Student: The site on NinB, a protein from Paracoccaceae, mixes greasy side chains on helices and strands with charged residues and exposed backbone. How does a minibinder cover the grease while satisfying the polar groups?

The target is: MARMDAPPKPMAHIFAGRLMPLTAFDAEALGAFPQGTEFTLTANTKRSLPHHRTYWRALDKAVKATGRWQSREALHTALKVKLGRVEPIFDLRGNVIGMKPDSTAFDAMTQQEFRGFFDEAMAALSEAIGYDALAWMEEA

The starting binder is: NKKEREIKLYKLVILIFSQGYKIIEDSDDKSDRKLKERIAEAKIRLEKNPGKVSIDDIILAQEVIYMIRQRQAKNDKNLLILQ

Predicted starting complex, target first:
Amino acid sequence: MARMDAPPKPMAHIFAGRLMPLTAFDAEALGAFPQGTEFTLTANTKRSLPHHRTYWRALDKAVKATGRWQSREALHTALKVKLGRVEPIFDLRGNVIGMKPDSTAFDAMTQQEFRGFFDEAMAALSEAIGYDALAWMEEA
Amino acid sequence: NKKEREIKLYKLVILIFSQGYKIIEDSDDKSDRKLKERIAEAKIRLEKNPGKVSIDDIILAQEVIYMIRQRQAKNDKNLLILQ
Repeated sequence: MARMDAPPKPMAHIFAGRLMPLTAFDAEALGAFPQGTEFTLTANTKRSLPHHRTYWRALDKAVKATGRWQSREALHTALKVKLGRVEPIFDLRGNVIGMKPDSTAFDAMTQQEFRGFFDEAMAALSEAIGYDALAWMEEA
Repeated sequence: NKKEREIKLYKLVILIFSQGYKIIEDSDDKSDRKLKERIAEAKIRLEKNPGKVSIDDIILAQEVIYMIRQRQAKNDKNLLILQ
């Protein structure tokens, strides 16, 4: 079947000290590129999946406990704004008519970037709700 | 870095408050008067503590933006009526 969209990005892994296609399908995907194609490599260890899940769980608990936000997604947006991850939207007269949160995909952060964001967000959330946003973790 | 983001947010919130206050500074409408007082209190607090924008300050900034946008929509309606 002819491709109608951009081809899927191949994935690779380190094996025996070499960069190798992750699967046979990734090897096939590499074969679809012209000879001499250059790639940028990104390590697929940008952030811990358990760390990411802890963030969203903390937001869920704060939303349920306080009722101050409509959803964890709304709280996430509020936290991005609080942390200064925001740009103004101006009208043609120069008035601010909106605040646009950083649209960078959350999964595009490295683990180090995410750790920094997580620590700042939990501190800001704790200040807003008046108790440690991660207190529920003491049973772990 | 964190300090740069905090300063950026402070400047943005102050700008929003200043623009909103100017729009309603001479209004006698009850809701505008209440909003004006809240802006003045928040602006004084923020100017004494630069870079310390609270979540409550951000919520107020969003309310001010909503007021600015409502004035824009009303003005656009008035222009359409005059044609």

Tutor: We can compare variants with the incumbent, the best design so far. Structures and outcomes alike are computed, with nothing measured in a lab. Every mutation is in the binder.

Student: K2 in the binder's first helix lies against target E120, and I58 in its third against target V81 and K82. Does K2E with I58L help or hurt?

Tutor: It hurts predicted binding badly, leaving no reliable pose. Glutamate may repel target E120, and leucine branches differently from isoleucine, but their effects can't be separated.

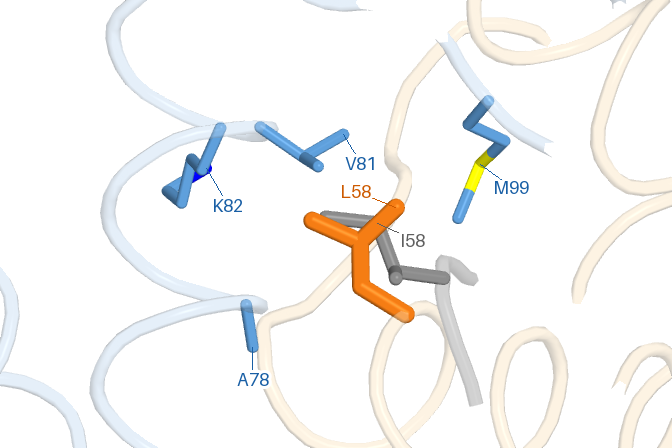
I58L near target A78, V81, K82 and M99, with the old side chain gray, the new orange and the target's residues blue. These views use one predicted model apiece and draw its polar contacts as dashes; the text follows the consensus of the predictions, so the two can differ.

Student: L12 in the first helix rests on target P88 and M99, while A61 in the third grazes M99. Should I prioritize L12I with A61R?

Tutor: No, predicted binding falls steeply, and the binder isn't placed with confidence. Isoleucine may fit poorly, or arginine may crowd a nonpolar patch.

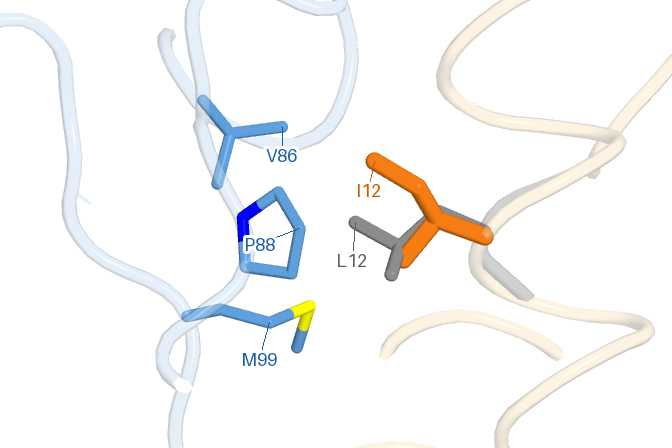
L12I laid onto the incumbent's pose, near target V86, P88 and M99.

Student: Take K2Y with I55K. K2 touches target E120, and I55, in the third helix, touches target K82 and A128. Is binding compromised?

Tutor: Yes, severely in the prediction, with no dependable pose. Placing lysine beside target K82 could be costly, though the tyrosine may contribute.

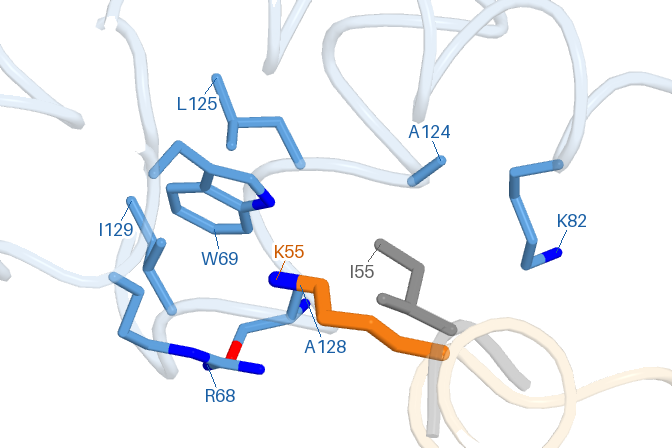
I55K laid onto the incumbent's pose, near target K82, L125 and A128.

Student: In the first helix, K8 pairs with target E87 and hydrogen-bonds to the backbone of G84 and V86; L9 rests on target V81 and K82. How does K8E with L9D compare?

Tutor: It probably underperforms the incumbent by far, and no convincing complex emerges. Reversing one charge and adding another at a greasy contact could each be responsible.

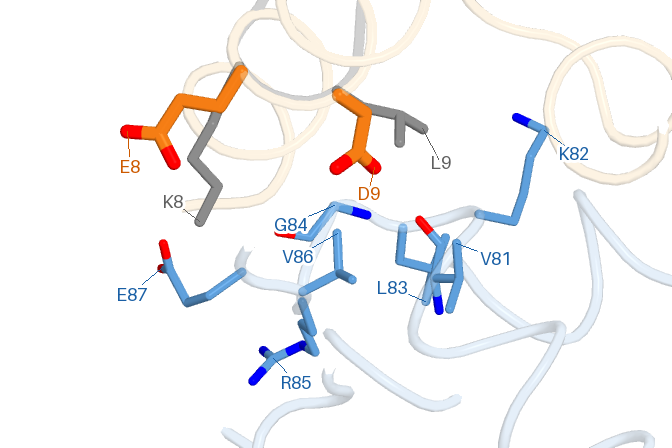
L9D and K8E laid onto the incumbent's pose, near target V81, K82 and E87.

Student: Does I55L, at that contact with target K82 and A128, help or hurt?

Tutor: It helps predicted binding and becomes the incumbent. Leucine meets target A78, L79, L125 and A128, so branching farther from the backbone probably lets it reach between the target's helices. Binder K2 also takes over the salt bridge to target E120 from binder R5.

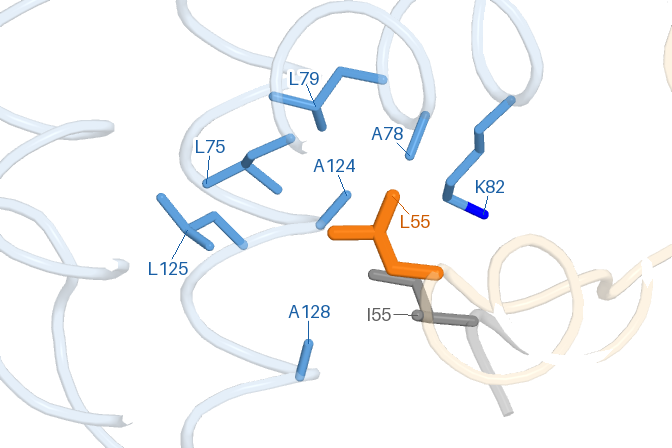
I55L among target A78, L79, L125 and A128.

Student: With K2 holding that bridge, and I68 in the third helix against target N95, should I prioritize K2E with I68M?

Tutor: No, predicted binding drops. E2 has no steady partner, and M68 only brushes target V96. Charge repulsion or looser packing could explain it.

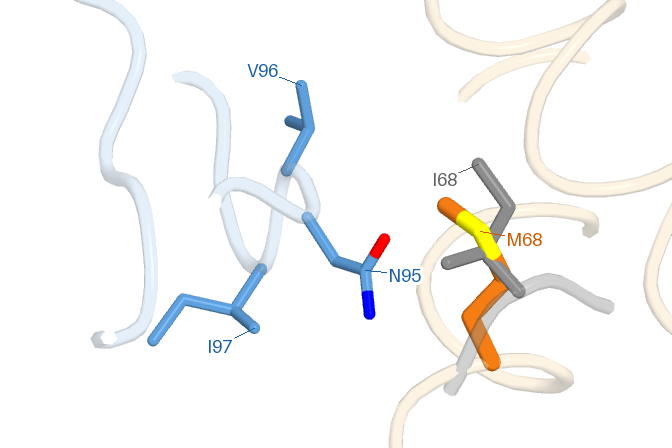
I68M near target N95, V96 and I97.

Student: V53, in a binder loop, hydrogen-bonds through its backbone to target K82. Does V53F compromise binding?

Tutor: Yes, it is predicted to. Phenylalanine leans on target K82, but the hydrogen bond disappears. Perhaps the ring shifts the loop out of position.

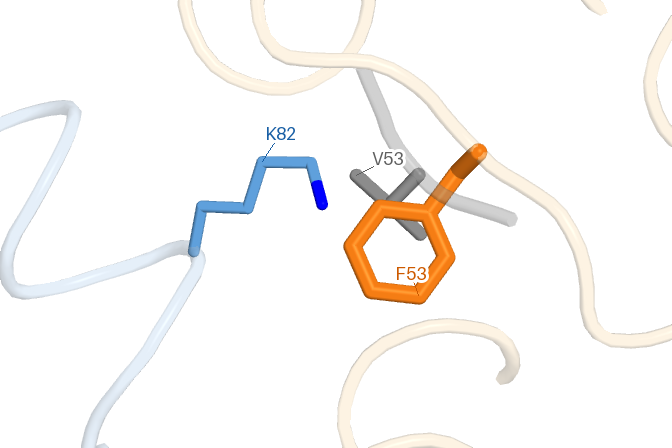
V53F beside target K82.

Student: How about L9H with R69E? L9 covers target V81 and K82, and R69, in the third helix, lies on target I97.

Tutor: It probably falls far below the incumbent, with no trustworthy pose. Histidine may be too polar for its patch, and glutamate offers less chain to lay on target I97.

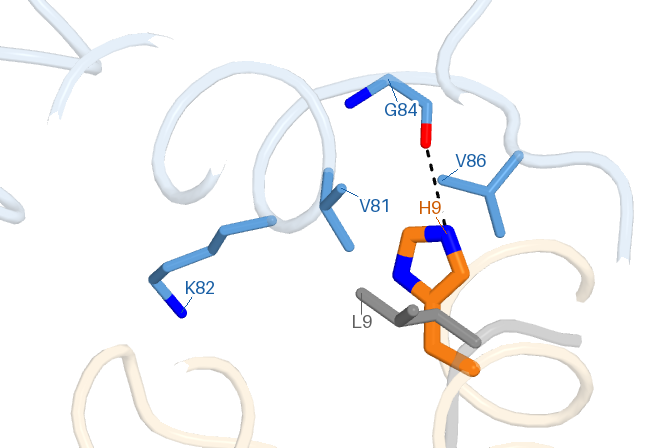
L9H near target V81, K82, G84 and V86.

Student: L55 sits among target A78, L79, L125 and A128, and I58 against target A78, V81 and K82. Does L55Q with I58R help or hurt?

Tutor: It hurts greatly in the prediction, and the binder's placement becomes uncertain. Both mutations bring polar groups onto largely nonpolar surface, where shedding water probably goes unrepaid.

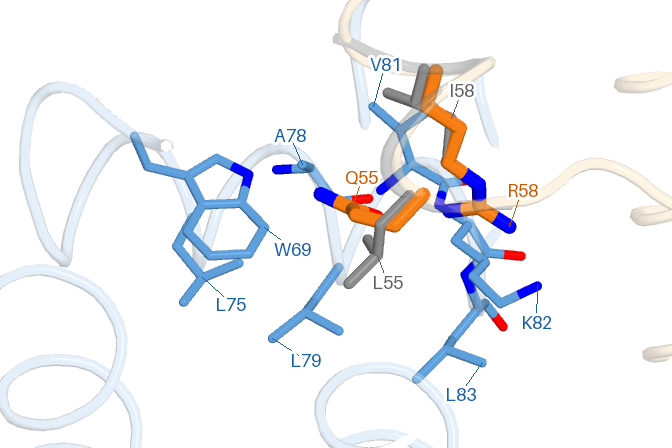
L55Q and I58R laid onto the incumbent's pose, near target A78, L79, V81 and K82.

Student: Should I prioritize L9K with L55K, replacing the leucines on target V81 and K82 and between the target's helices?

Tutor: No, expected binding plunges, without a credible pose. Either lysine might be burying its charge near target K82.

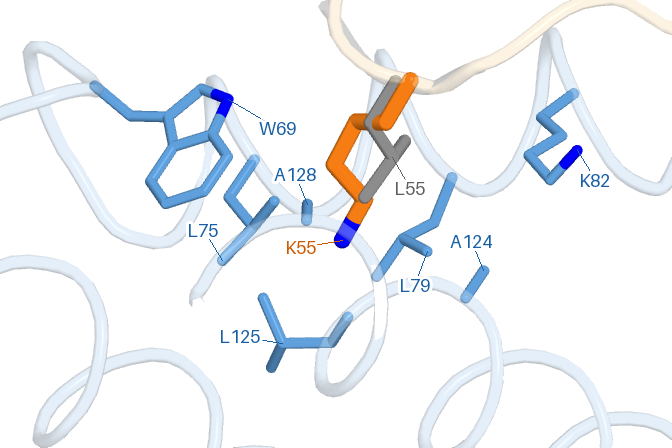
L55K laid onto the incumbent's pose, near target L79, K82, L125 and A128.

Student: L12 now touches target P88, V96 and M99, and V53 has its backbone bond to target K82. Does L12M with V53E compromise binding?

Tutor: Yes, heavily, by prediction. Methionine trades target V96 for V86, while E53 keeps the backbone bond. Such modest contact changes don't explain so large a loss.

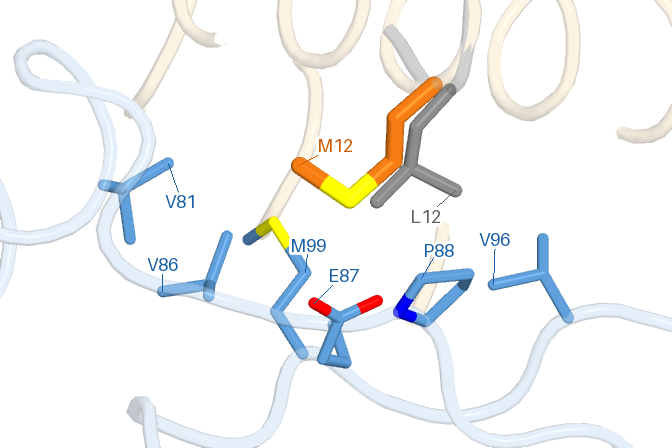
L12M near target V86, P88, V96 and M99.

Student: L9 lies on target V81 and K82, and I16, also in the first helix, on target V96 and M99. How does L9A with I16L fare?

Tutor: It probably trails the incumbent by a wide margin. Alanine hardly reaches its partners, L16 adds target I97, and binder Q19 loses its backbone bond to target G94. Alanine may leave a gap, though its effect isn't isolated.

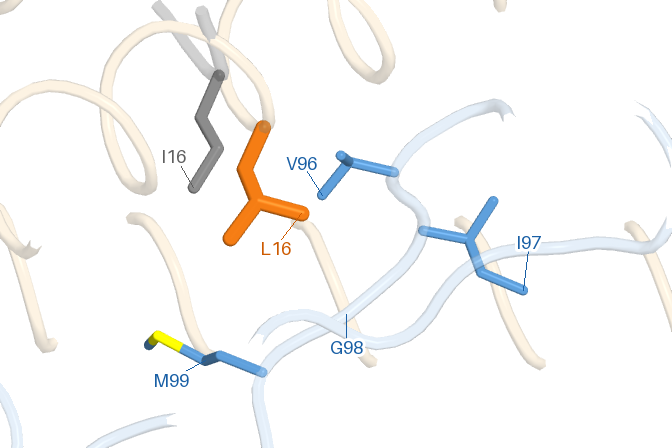
I16L near target V96, I97, G98 and M99.

Student: Does L12F with I65L help or hurt? L12 meets target P88, V96 and M99, and I65, in the third helix, runs along target V96 through M99.

Tutor: It hurts predicted binding sharply. F12 adds target V86 and L65 keeps the same partners, but binder L9 loses target V81 and binder Q19 loses target G94. The ring may displace the first helix.

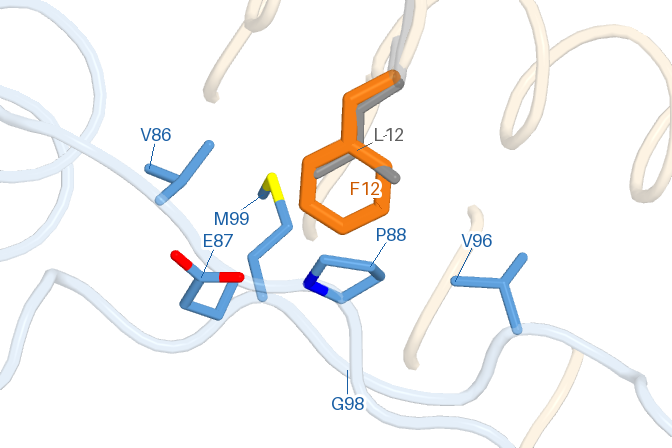
L12F near target V86, P88, V96 and M99.

Student: K2 forms a salt bridge with target E120, and D56, in the third helix, with target R68. Should I prioritize K2H with D56N?

Tutor: There's no particular reason to; predicted binding is about unchanged, and the incumbent stays. Both bridges fade to glancing contacts, so they seem dispensable, perhaps because water competes for these charges.

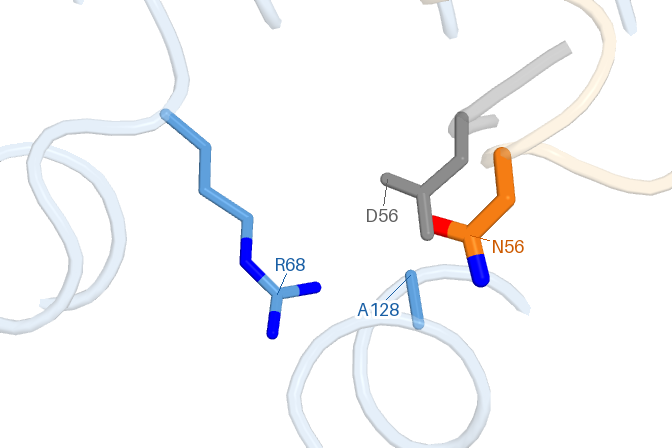
D56N near target R68 and A128.

Student: D29, in a binder loop, has no steady target contact, and I59, in the third helix, touches target W69. Does D29E with I59F compromise binding?

Tutor: No, it's a predicted improvement, and both mutations enter the incumbent. F59 covers target W69, L75 and A78, although binder L55 loses target L125. E29 still has no steady partner, so the ring's wider nonpolar coverage is the likelier cause, but no variant separates them.

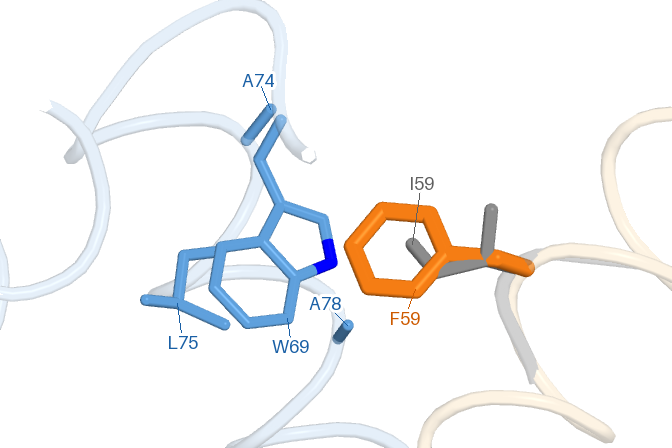
I59F near target W69, A74, L75 and A78.

Student: How does L12F alone compare, replacing the leucine on target P88, V96 and M99?

Tutor: It probably underperforms this incumbent greatly. The ring adds target V86, but binder L15 and I65 both lose target V96. This mutation suffices for the loss, apparently by disturbing its neighbors' packing.

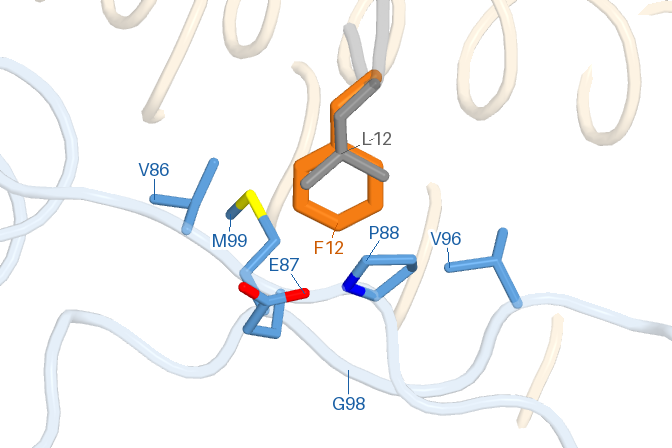
L12F beside target V86, P88, V96 and M99.

Student: Does it help or hurt to combine that L12F mutation with L9A, trimming the leucine on target V81 and K82?

Tutor: It hurts badly in the prediction. F12 spreads onto target V81 and V86, A9 retains only target K82, and binder I16 loses target M99. Shrinking a neighbor doesn't appear to accommodate the ring.

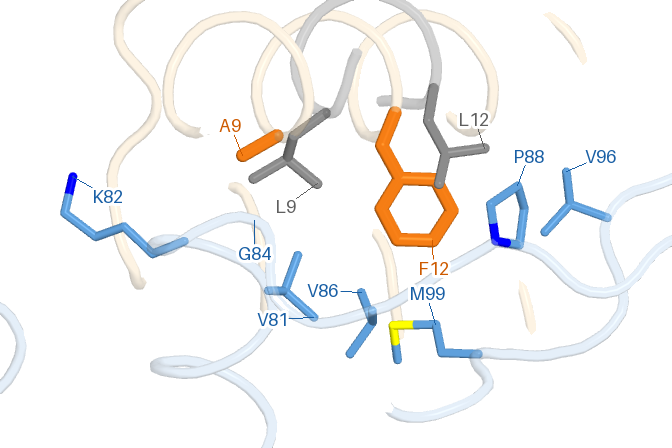
L12F and L9A near target V81, K82, P88 and M99.

Student: With F59 present, should I prioritize L12F with I65L, where both old residues touch target V96 and M99?

Tutor: No, predicted binding again falls steeply. F12 adds target V86 and E87, and L65 keeps its partners, but binder L15 loses target V96 and binder Q19 loses target G94. Since L12F is as clearly unfavorable alone, this says little about I65L.

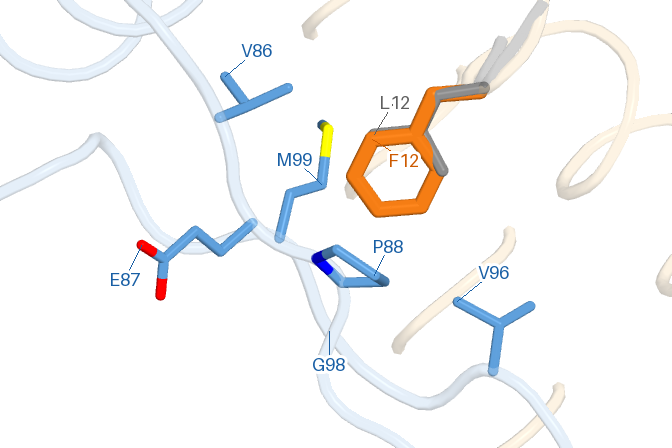
L12F near target V86, E87, P88 and V96.

Student: I58 rests on target A78, V81 and K82. Does I58Y compromise binding?

Tutor: Yes, drastically in the prediction, and no reliable pose remains. Tyrosine may be too bulky against this helix. Variants with leucine or arginine here also fared badly, suggesting a need for isoleucine's particular shape, though both carried other mutations.

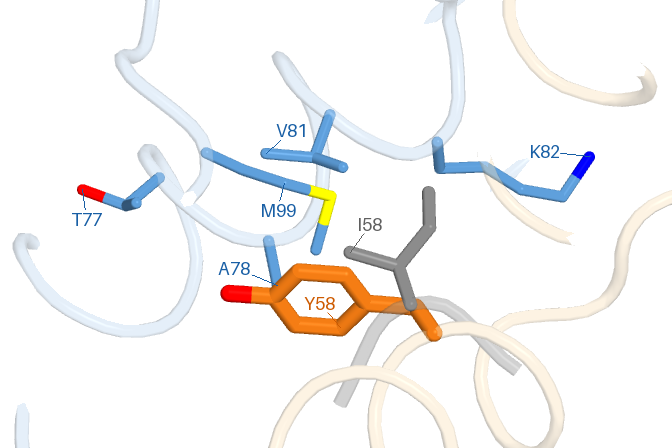
I58Y near target T77, A78, V81, K82 and M99.

Student: Which design comes out best, and what does this target want?

Tutor: The best carries D29E, I55L and I59F, and is predicted to bind far better than the start: NKKEREIKLYKLVILIFSQGYKIIEDSDEKSDRKLKERIAEAKIRLEKNPGKVSLDDIFLAQEVIYMIRQRQAKNDKNLLILQ

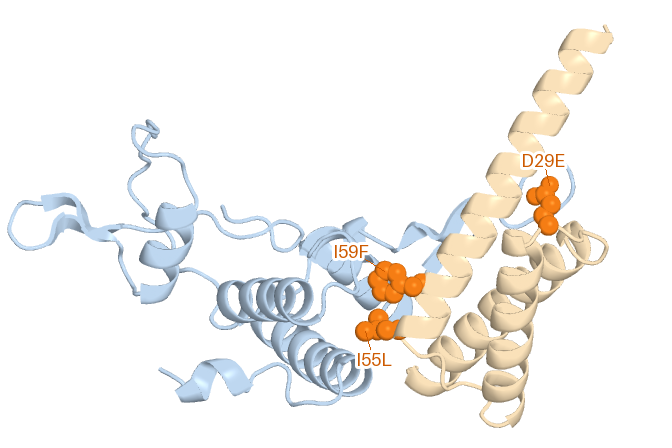
The whole final complex, with the target pale blue, the binder pale orange and side chains that differ from the start as orange spheres.

Tutor: The predictions favor closely fitted nonpolar side chains on two patches. Against the target's helices, that means binder L9 on target V81 and K82, binder L55 on target A78, L79 and A128, binder I58 on target A78, V81 and K82, and probably an aromatic at binder position 59 on target W69 and L75. On the target's P88, V96 and M99 patch, they favor binder L12, alongside I16 and I65.

The favored design also keeps hydrogen bonds from binder V53's backbone to target K82, and from binder Q19 to the target's backbone at G94 and V96. The salt bridges at binder positions 2 and 56 look optional, though both variants with glutamate at 2 fared worse.

The predictions disfavor the rings tried at binder positions 12, 53 and 58 and, on evidence from paired mutations, polar or charged residues at 9, 55 and 58, or alanine at 9. Extra bulk seems useful only where the target has room for it.